Scientist: The target is a nitroreductase from Actinomycetes, possibly just one domain of it: MTPHTMSVAEAIRTRRTVRHYRPDPIPAATLDTLLALAIEAPTSWNLQDRSIVAVTSDEGREALAWATGGQPQPQEAPLMLVFVAEPLSWRDDHSDVYDQARRSGAWNEEFVTMFSAASQAFQTDLEERGLLREYAVKDAMIAASYVMLAATEMGLATSPMNGWDETKVKKTIGIGDRDDLAIALLMSVGYPAEERRHPGRRAQERNVFHESYGSPGNTCTSS

The starting design is a 64-residue minibinder: LTQVEEFMLQMPNTATRVRVLRRMLEFLRNAGSRNSPVTQEVIRQAERALRVYERQLRREEAAQ

Folding the sequences together gives this model.
Amino acid sequence: MTPHTMSVAEAIRTRRTVRHYRPDPIPAATLDTLLALAIEAPTSWNLQDRSIVAVTSDEGREALAWATGGQPQPQEAPLMLVFVAEPLSWRDDHSDVYDQARRSGAWNEEFVTMFSAASQAFQTDLEERGLLREYAVKDAMIAASYVMLAATEMGLATSPMNGWDETKVKKTIGIGDRDDLAIALLMSVGYPAEERRHPGRRAQERNVFHESYGSPGNTCTSS
Amino acid sequence: LTQVEEFMLQMPNTATRVRVLRRMLEFLRNAGSRNSPVTQEVIRQAERALRVYERQLRREEAAQ
């Protein structure tokens, strides 16, 4: 008999933002697995232009609470995750990324040669258009989404958070002088101390359109 | 189609294809591997594609 596991669809439907956490620490193996799953998130060009800072110390979590204007979640949850976007890391050497893809058989030499040049050209164009930060934040947010779903499957709850001061967050995680980095999101993680009902979502047709923005899917196409 | 040409079809318009190809050539010609047979083949593909799209761009601009 195969034990029941939570499907992706179940995790999506079950996930709740909670405001109250049990004080229980997250086991180290669970935390390691959660963070390993987070970095499976896709990134543009496989740049992996995002980092995650896991904050478990009382001092760090208190400082993050201060950065949020005193929201309680950073101190109630045993774990805070800071998702950092890296708008300029495309300039770094990525030969390790390309070597890995070649060794796995995913990319051949001609593809790597083309792909690396194309990514540099595309990122240069983004820089000239002032879009590097936007694209890096999008990559970091995919990782955040992976964490929310993986945490739910592990019996954890999460709270993605707004209302934080970027300068204070950067100081807390040791990057106060890094204007080249962006904070994408703060997230509290822990065992829930409450059950929350699903607050609902608008009808699908309010936010899902077909072919054109605003267009419903029920238009008859036969003449 | 070459790998370069297939990739260019993912670009939104002819002007973007031209800009990207020019920048690709700049990076390839300055790469440490620039003299390798593989890099020279990718350069050739990009140069060929660039000539095609530069002509196309001129036609599109003339039609506006």

How does it sit?

Colleague: Its three helices meet a mostly helical stretch of the target, E109 to R129, plus the loop residue W45. Hydrophobic side chains cover the middle, around M114, A117 and A121, while arginines pair with D125 and E128. W45 and all residues numbered above 100 are the target's; the others are the binder's. Structures and outcomes alike come from computation, not experiment.

Scientist: Take R to K at position 19 and M to N at position 24, both in helix 2. R19 pairs with D125, and M24 lies against A117 and A118.

Colleague: Predicted affinity decreases, and no reliable binding pose emerges. A polar amide may suit the alanine patch poorly, but either mutation could be responsible.

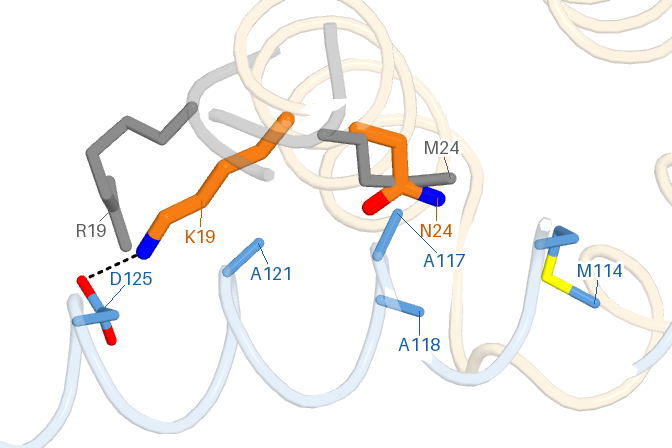
R19K and M24N near A117, A118 and D125, with old side chains gray, new ones orange and target residues blue. Each close-up shows one of several predicted models, with close polar atoms joined by dashes; a bond that most other predictions lack is treated as absent in the text.

Scientist: What about F to V at position 27, where the helix 2 ring rests on Q120 and A121?

Colleague: Predicted affinity holds level. V27 touches A117 instead, while M24 loses that contact, so the ring seems replaceable here.

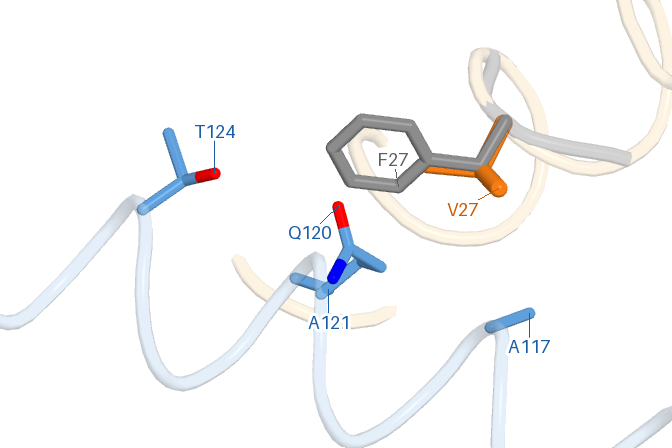
F27V near A117, Q120 and A121.

Scientist: In helix 1, F7 contacts W45, M114 and A118. How does F to M at position 7 fare?

Colleague: It is computed to be favorable, and this variant becomes the template for further mutations. M7 keeps W45 and M114 and trades A118 for F115. A flexible hydrophobic chain may fit among these large residues more easily.

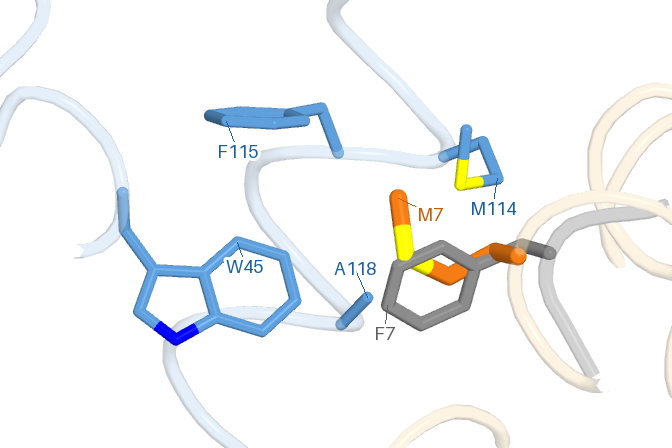
F7M with W45, M114, F115 and A118.

Scientist: Consider R to M at position 23 with L to W at position 28, in helix 2. R23 lies along A121 and T124 and pairs with E128; L28 touches A117.

Colleague: Predicted affinity falls sharply, with no dependable pose. Losing the salt bridge, crowding A117 with tryptophan, or both could explain it.

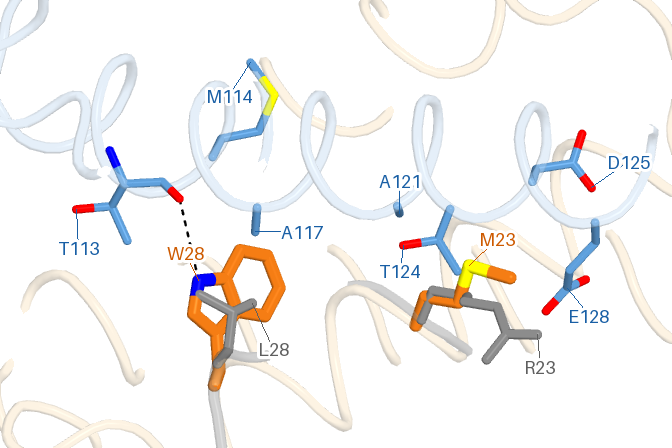
R23M and L28W near A117, A121, T124 and E128.

Scientist: Another variant combines R to F at position 19 with V to I at position 42 and Q to N at position 45, both in helix 3. R19 pairs with D125 near the like-charged R129, V42 meets T113 and M114, and Q45 hydrogen-bonds to E110.

Colleague: That is computed to be strongly unfavorable. The binder's placement becomes uncertain, so contacts cannot single out a cause.

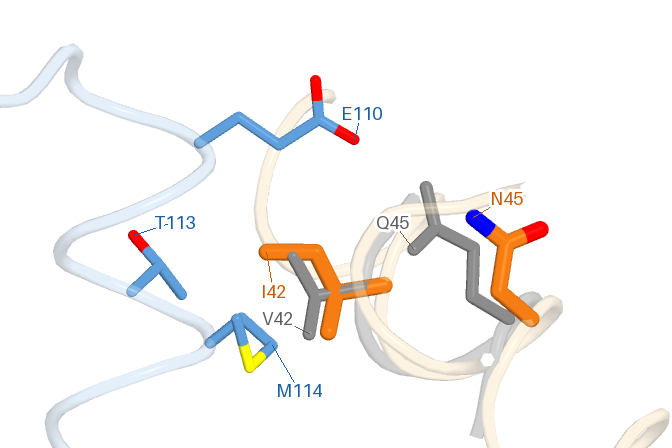
V42I and Q45N near E110, T113 and M114.

Scientist: And Q to V at position 3, in helix 1, with F to A at position 27? Q3 touches F111 and hydrogen-bonds to its backbone; F27 covers Q120 and A121.

Colleague: Predicted affinity is about unchanged. V3 meets E110 and M114, A27 has no lasting contact, and V20 reaches F122. Gains and losses may cancel.

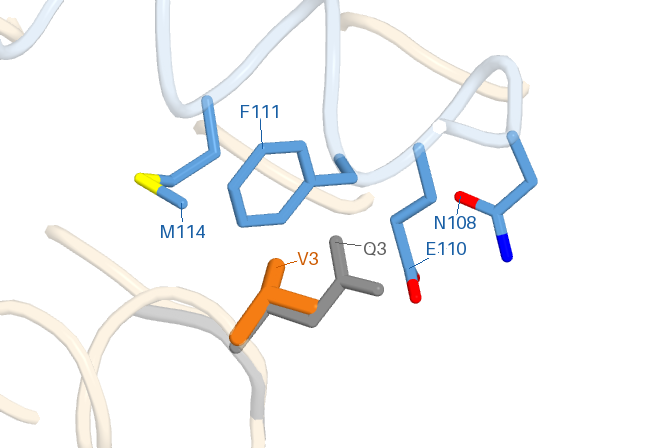
Q3V beside E110, F111 and M114.

Scientist: What does Q to V at position 3 do alone, replacing those same F111 contacts?

Colleague: Predicted affinity rises, and V3 enters the template. It again lies against E110 and M114, suggesting that nonpolar packing outweighs the hydrogen bond. By comparison, A27 probably offset this gain.

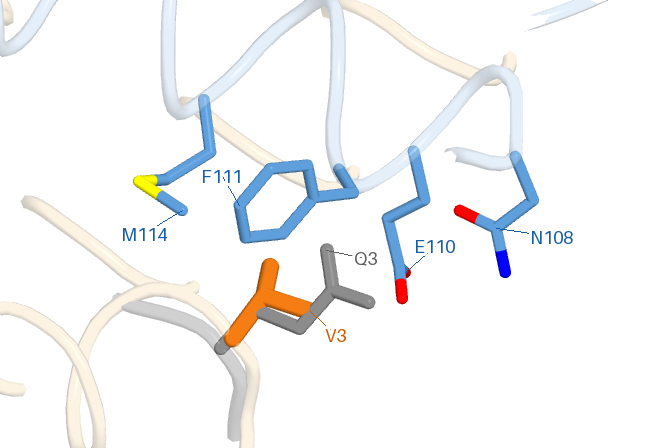
Q3V with N108, E110, F111 and M114.

Scientist: Helix 2 takes T to F at position 16 and R to K at position 23. T16 has no stable contact; R23 meets A121, T124 and E128.

Colleague: Predicted affinity increases, and both are carried forward. F16 reaches F122, while K23 keeps arginine's contacts, salt bridge included, and adds D125. Aromatic packing and a better-fitting positive residue are both plausible contributors.

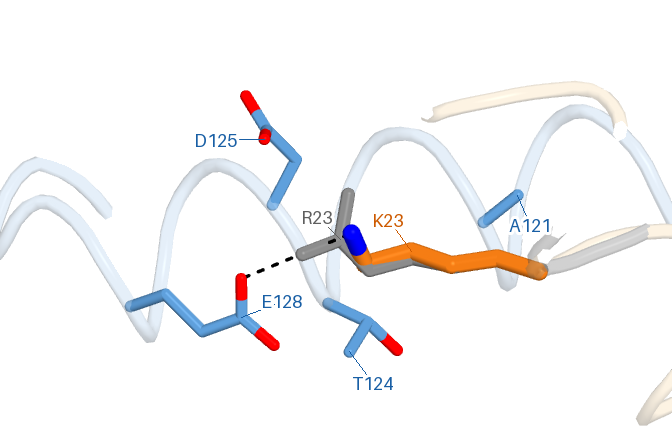
R23K with A121, T124, D125 and E128.

Scientist: What of R to Y at position 19, the residue that pairs with D125 near R129?

Colleague: There is little change in predicted affinity, so R19 stays. Y19 lies against D125 and hydrogen-bonds to its backbone and to E128. This may compensate for K23 losing T124 and E128, and M11 losing F122.

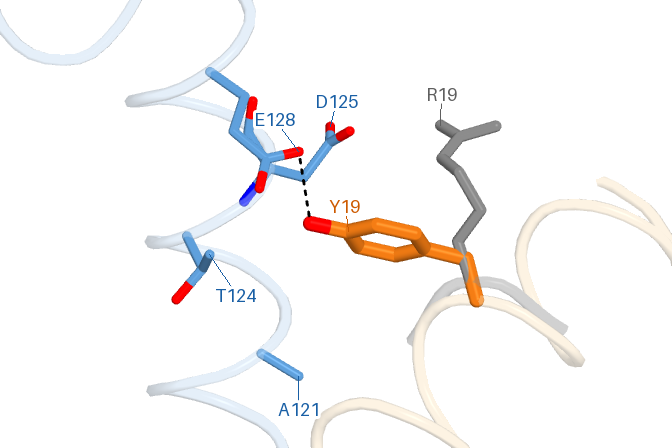
R19Y near T124, D125 and E128.

Scientist: How about M to V at position 24, over A117 and A118?

Colleague: Predicted affinity falls. V24 keeps both alanines and adds M114, so contacts don't explain the drop. Valine's branching may suit the helix less well.

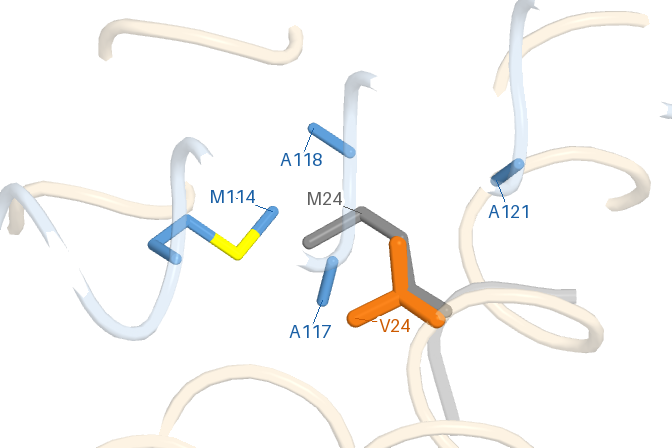
M24V with M114, A117 and A118.

Scientist: Now take V to L at position 20, F to Y at position 27 and E to K at position 41. V20, in helix 2, only grazes A121; F27 meets Q120 and A121; E41, in helix 3, sits near the similarly negative E110.

Colleague: The combination is computed to be favorable and becomes the template. L20 spans A121 and F122, Y27 rests on A117 and Q120, and K41 forms a salt bridge with E110. Fuller packing and relief of repulsion may both help, though no mutation is isolated.

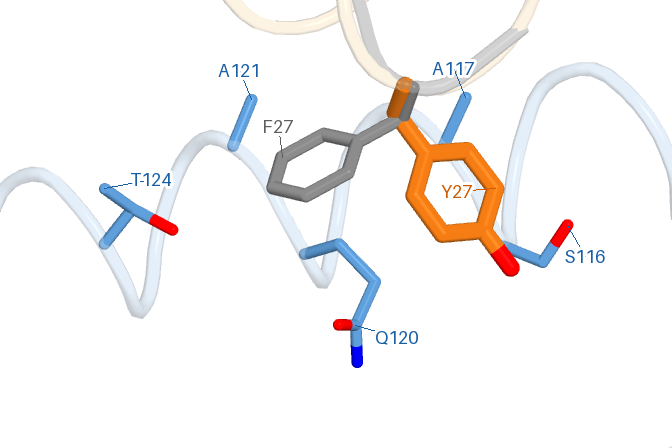
F27Y near A117, Q120 and A121.

Scientist: What follows from Y to F at position 27 with L to A at position 28? Both old residues touch A117, and Y27 also meets Q120.

Colleague: A large decrease in predicted affinity. F27 retains only Q120, and A28 makes no persistent contact. Uncovering A117 from both positions is a likely cost.

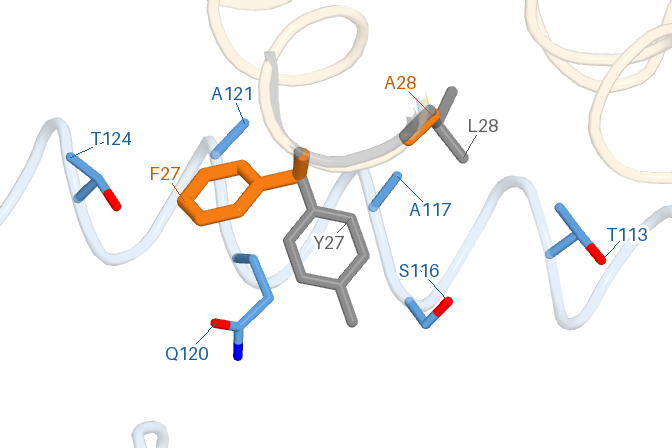
Y27F and L28A near A117 and Q120.

Scientist: Suppose we have R to H at position 19 and L to Y at position 20. R19 pairs with D125; L20 covers A121 and F122.

Colleague: Predicted affinity falls steeply. H19 hydrogen-bonds to D125, and Y20 extends to W45 and A118, bonding to the latter's backbone. However, M11 loses W45 and F122, and F16 loses F122. The larger ring may displace its neighbors, though H19 could contribute.

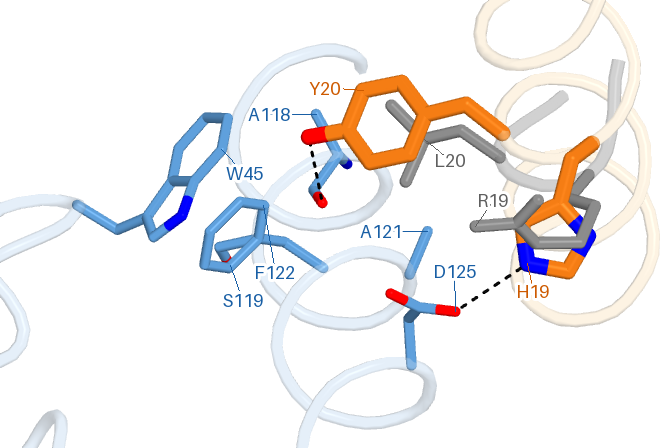
L20Y and R19H near W45, A118, F122 and D125.

Scientist: What about R to H at position 19, Y to Q at position 27 and Q to T at position 45? The old partners are D125 for R19, A117 and Q120 for Y27, and E110 for Q45.

Colleague: This variant is computed to be highly unfavorable. H19 trades the salt bridge for a hydrogen bond, Q27 keeps only Q120, and T45 no longer holds E110. These losses may add up.

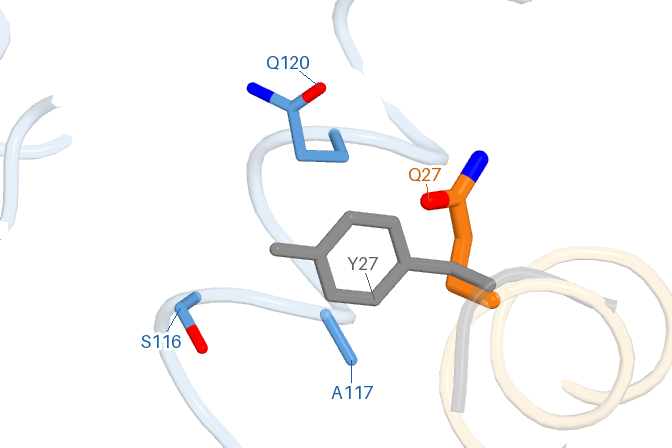
Y27Q with S116, A117 and Q120.

Scientist: And Y to T at position 27 alone, where the ring meets A117 and Q120?

Colleague: Predicted affinity decreases. T27 touches only A117, and K23 loses D125. Since valine matched phenylalanine earlier, size alone seems insufficient to explain it; threonine's polarity or tyrosine's particular fit may matter.

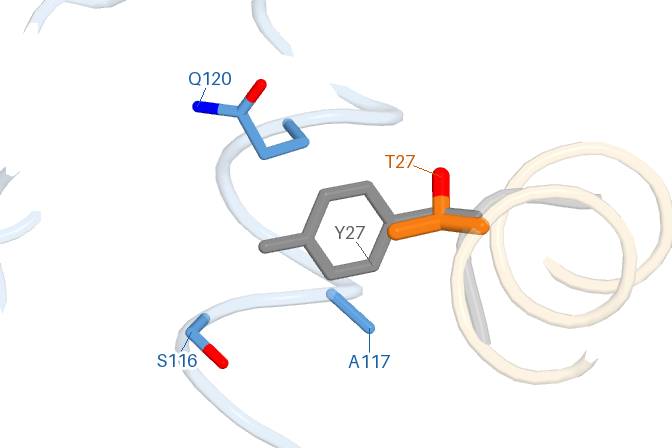
Y27T with S116, A117 and Q120.

Scientist: Helix 3 takes V to K at position 38 and K to H at position 41. V38 touches E109 and E110, and K41 pairs with E110.

Colleague: The pair is computed to be unfavorable. K38 touches only E109, H41 only E110, and neither forms a salt bridge. A positive charge near these acids probably needs the right placement to help.

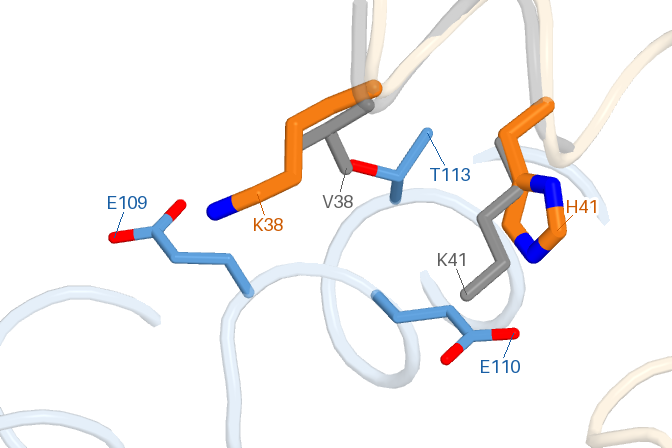
V38K and K41H near E109, E110 and T113.

Scientist: What happens with L to E at position 28, against A117?

Colleague: Predicted affinity falls. E28 still touches A117, and V38 gains T113, but alanine offers a carboxylate no partner, so shielding that charge from water is probably costly.

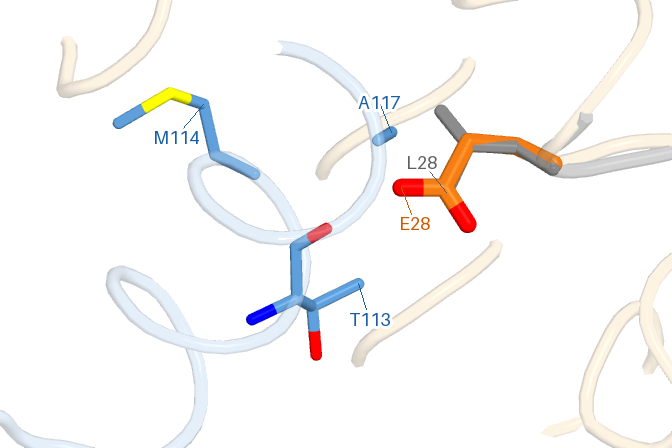
L28E with T113, M114 and A117.

Scientist: Which design comes out best overall?

Colleague: The template carrying V3, M7, F16, L20, K23, Y27 and K41. Its predicted affinity is far above the starting design's, and its interface is modelled with confidence: LTVVEEMMLQMPNTAFRVRLLRKMLEYLRNAGSRNSPVTQKVIRQAERALRVYERQLRREEAAQ

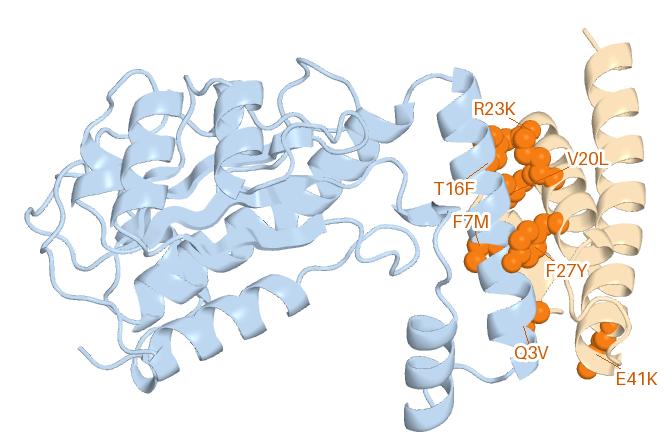
The final complex, with the target pale blue, the binder pale orange and side chains that differ from the start as orange spheres.

Scientist: So what does this target want from a binder?

Colleague: The predictions favor a hydrophobic center with positive charges at its acidic ends. Single mutations support V3 and M7 around M114, M24 over A117 and A118, L28 against A117, and Y27 over threonine beside Q120. M11, F16 and L20 gather around F122, while V38, V42 and Q45 hold the stretch from E109 to M114. K41 pairs with E110, K23 with E128, and R19 with D125, though tyrosine serves about as well at position 19. Support for these two groups comes mainly from contacts and combined mutations.

The predictions argue against valine at position 24, a negative charge at position 28 and, less certainly, leaving A117 uncovered or putting bulky rings at positions 20 and 28. Extra contacts alone do not ensure higher predicted affinity.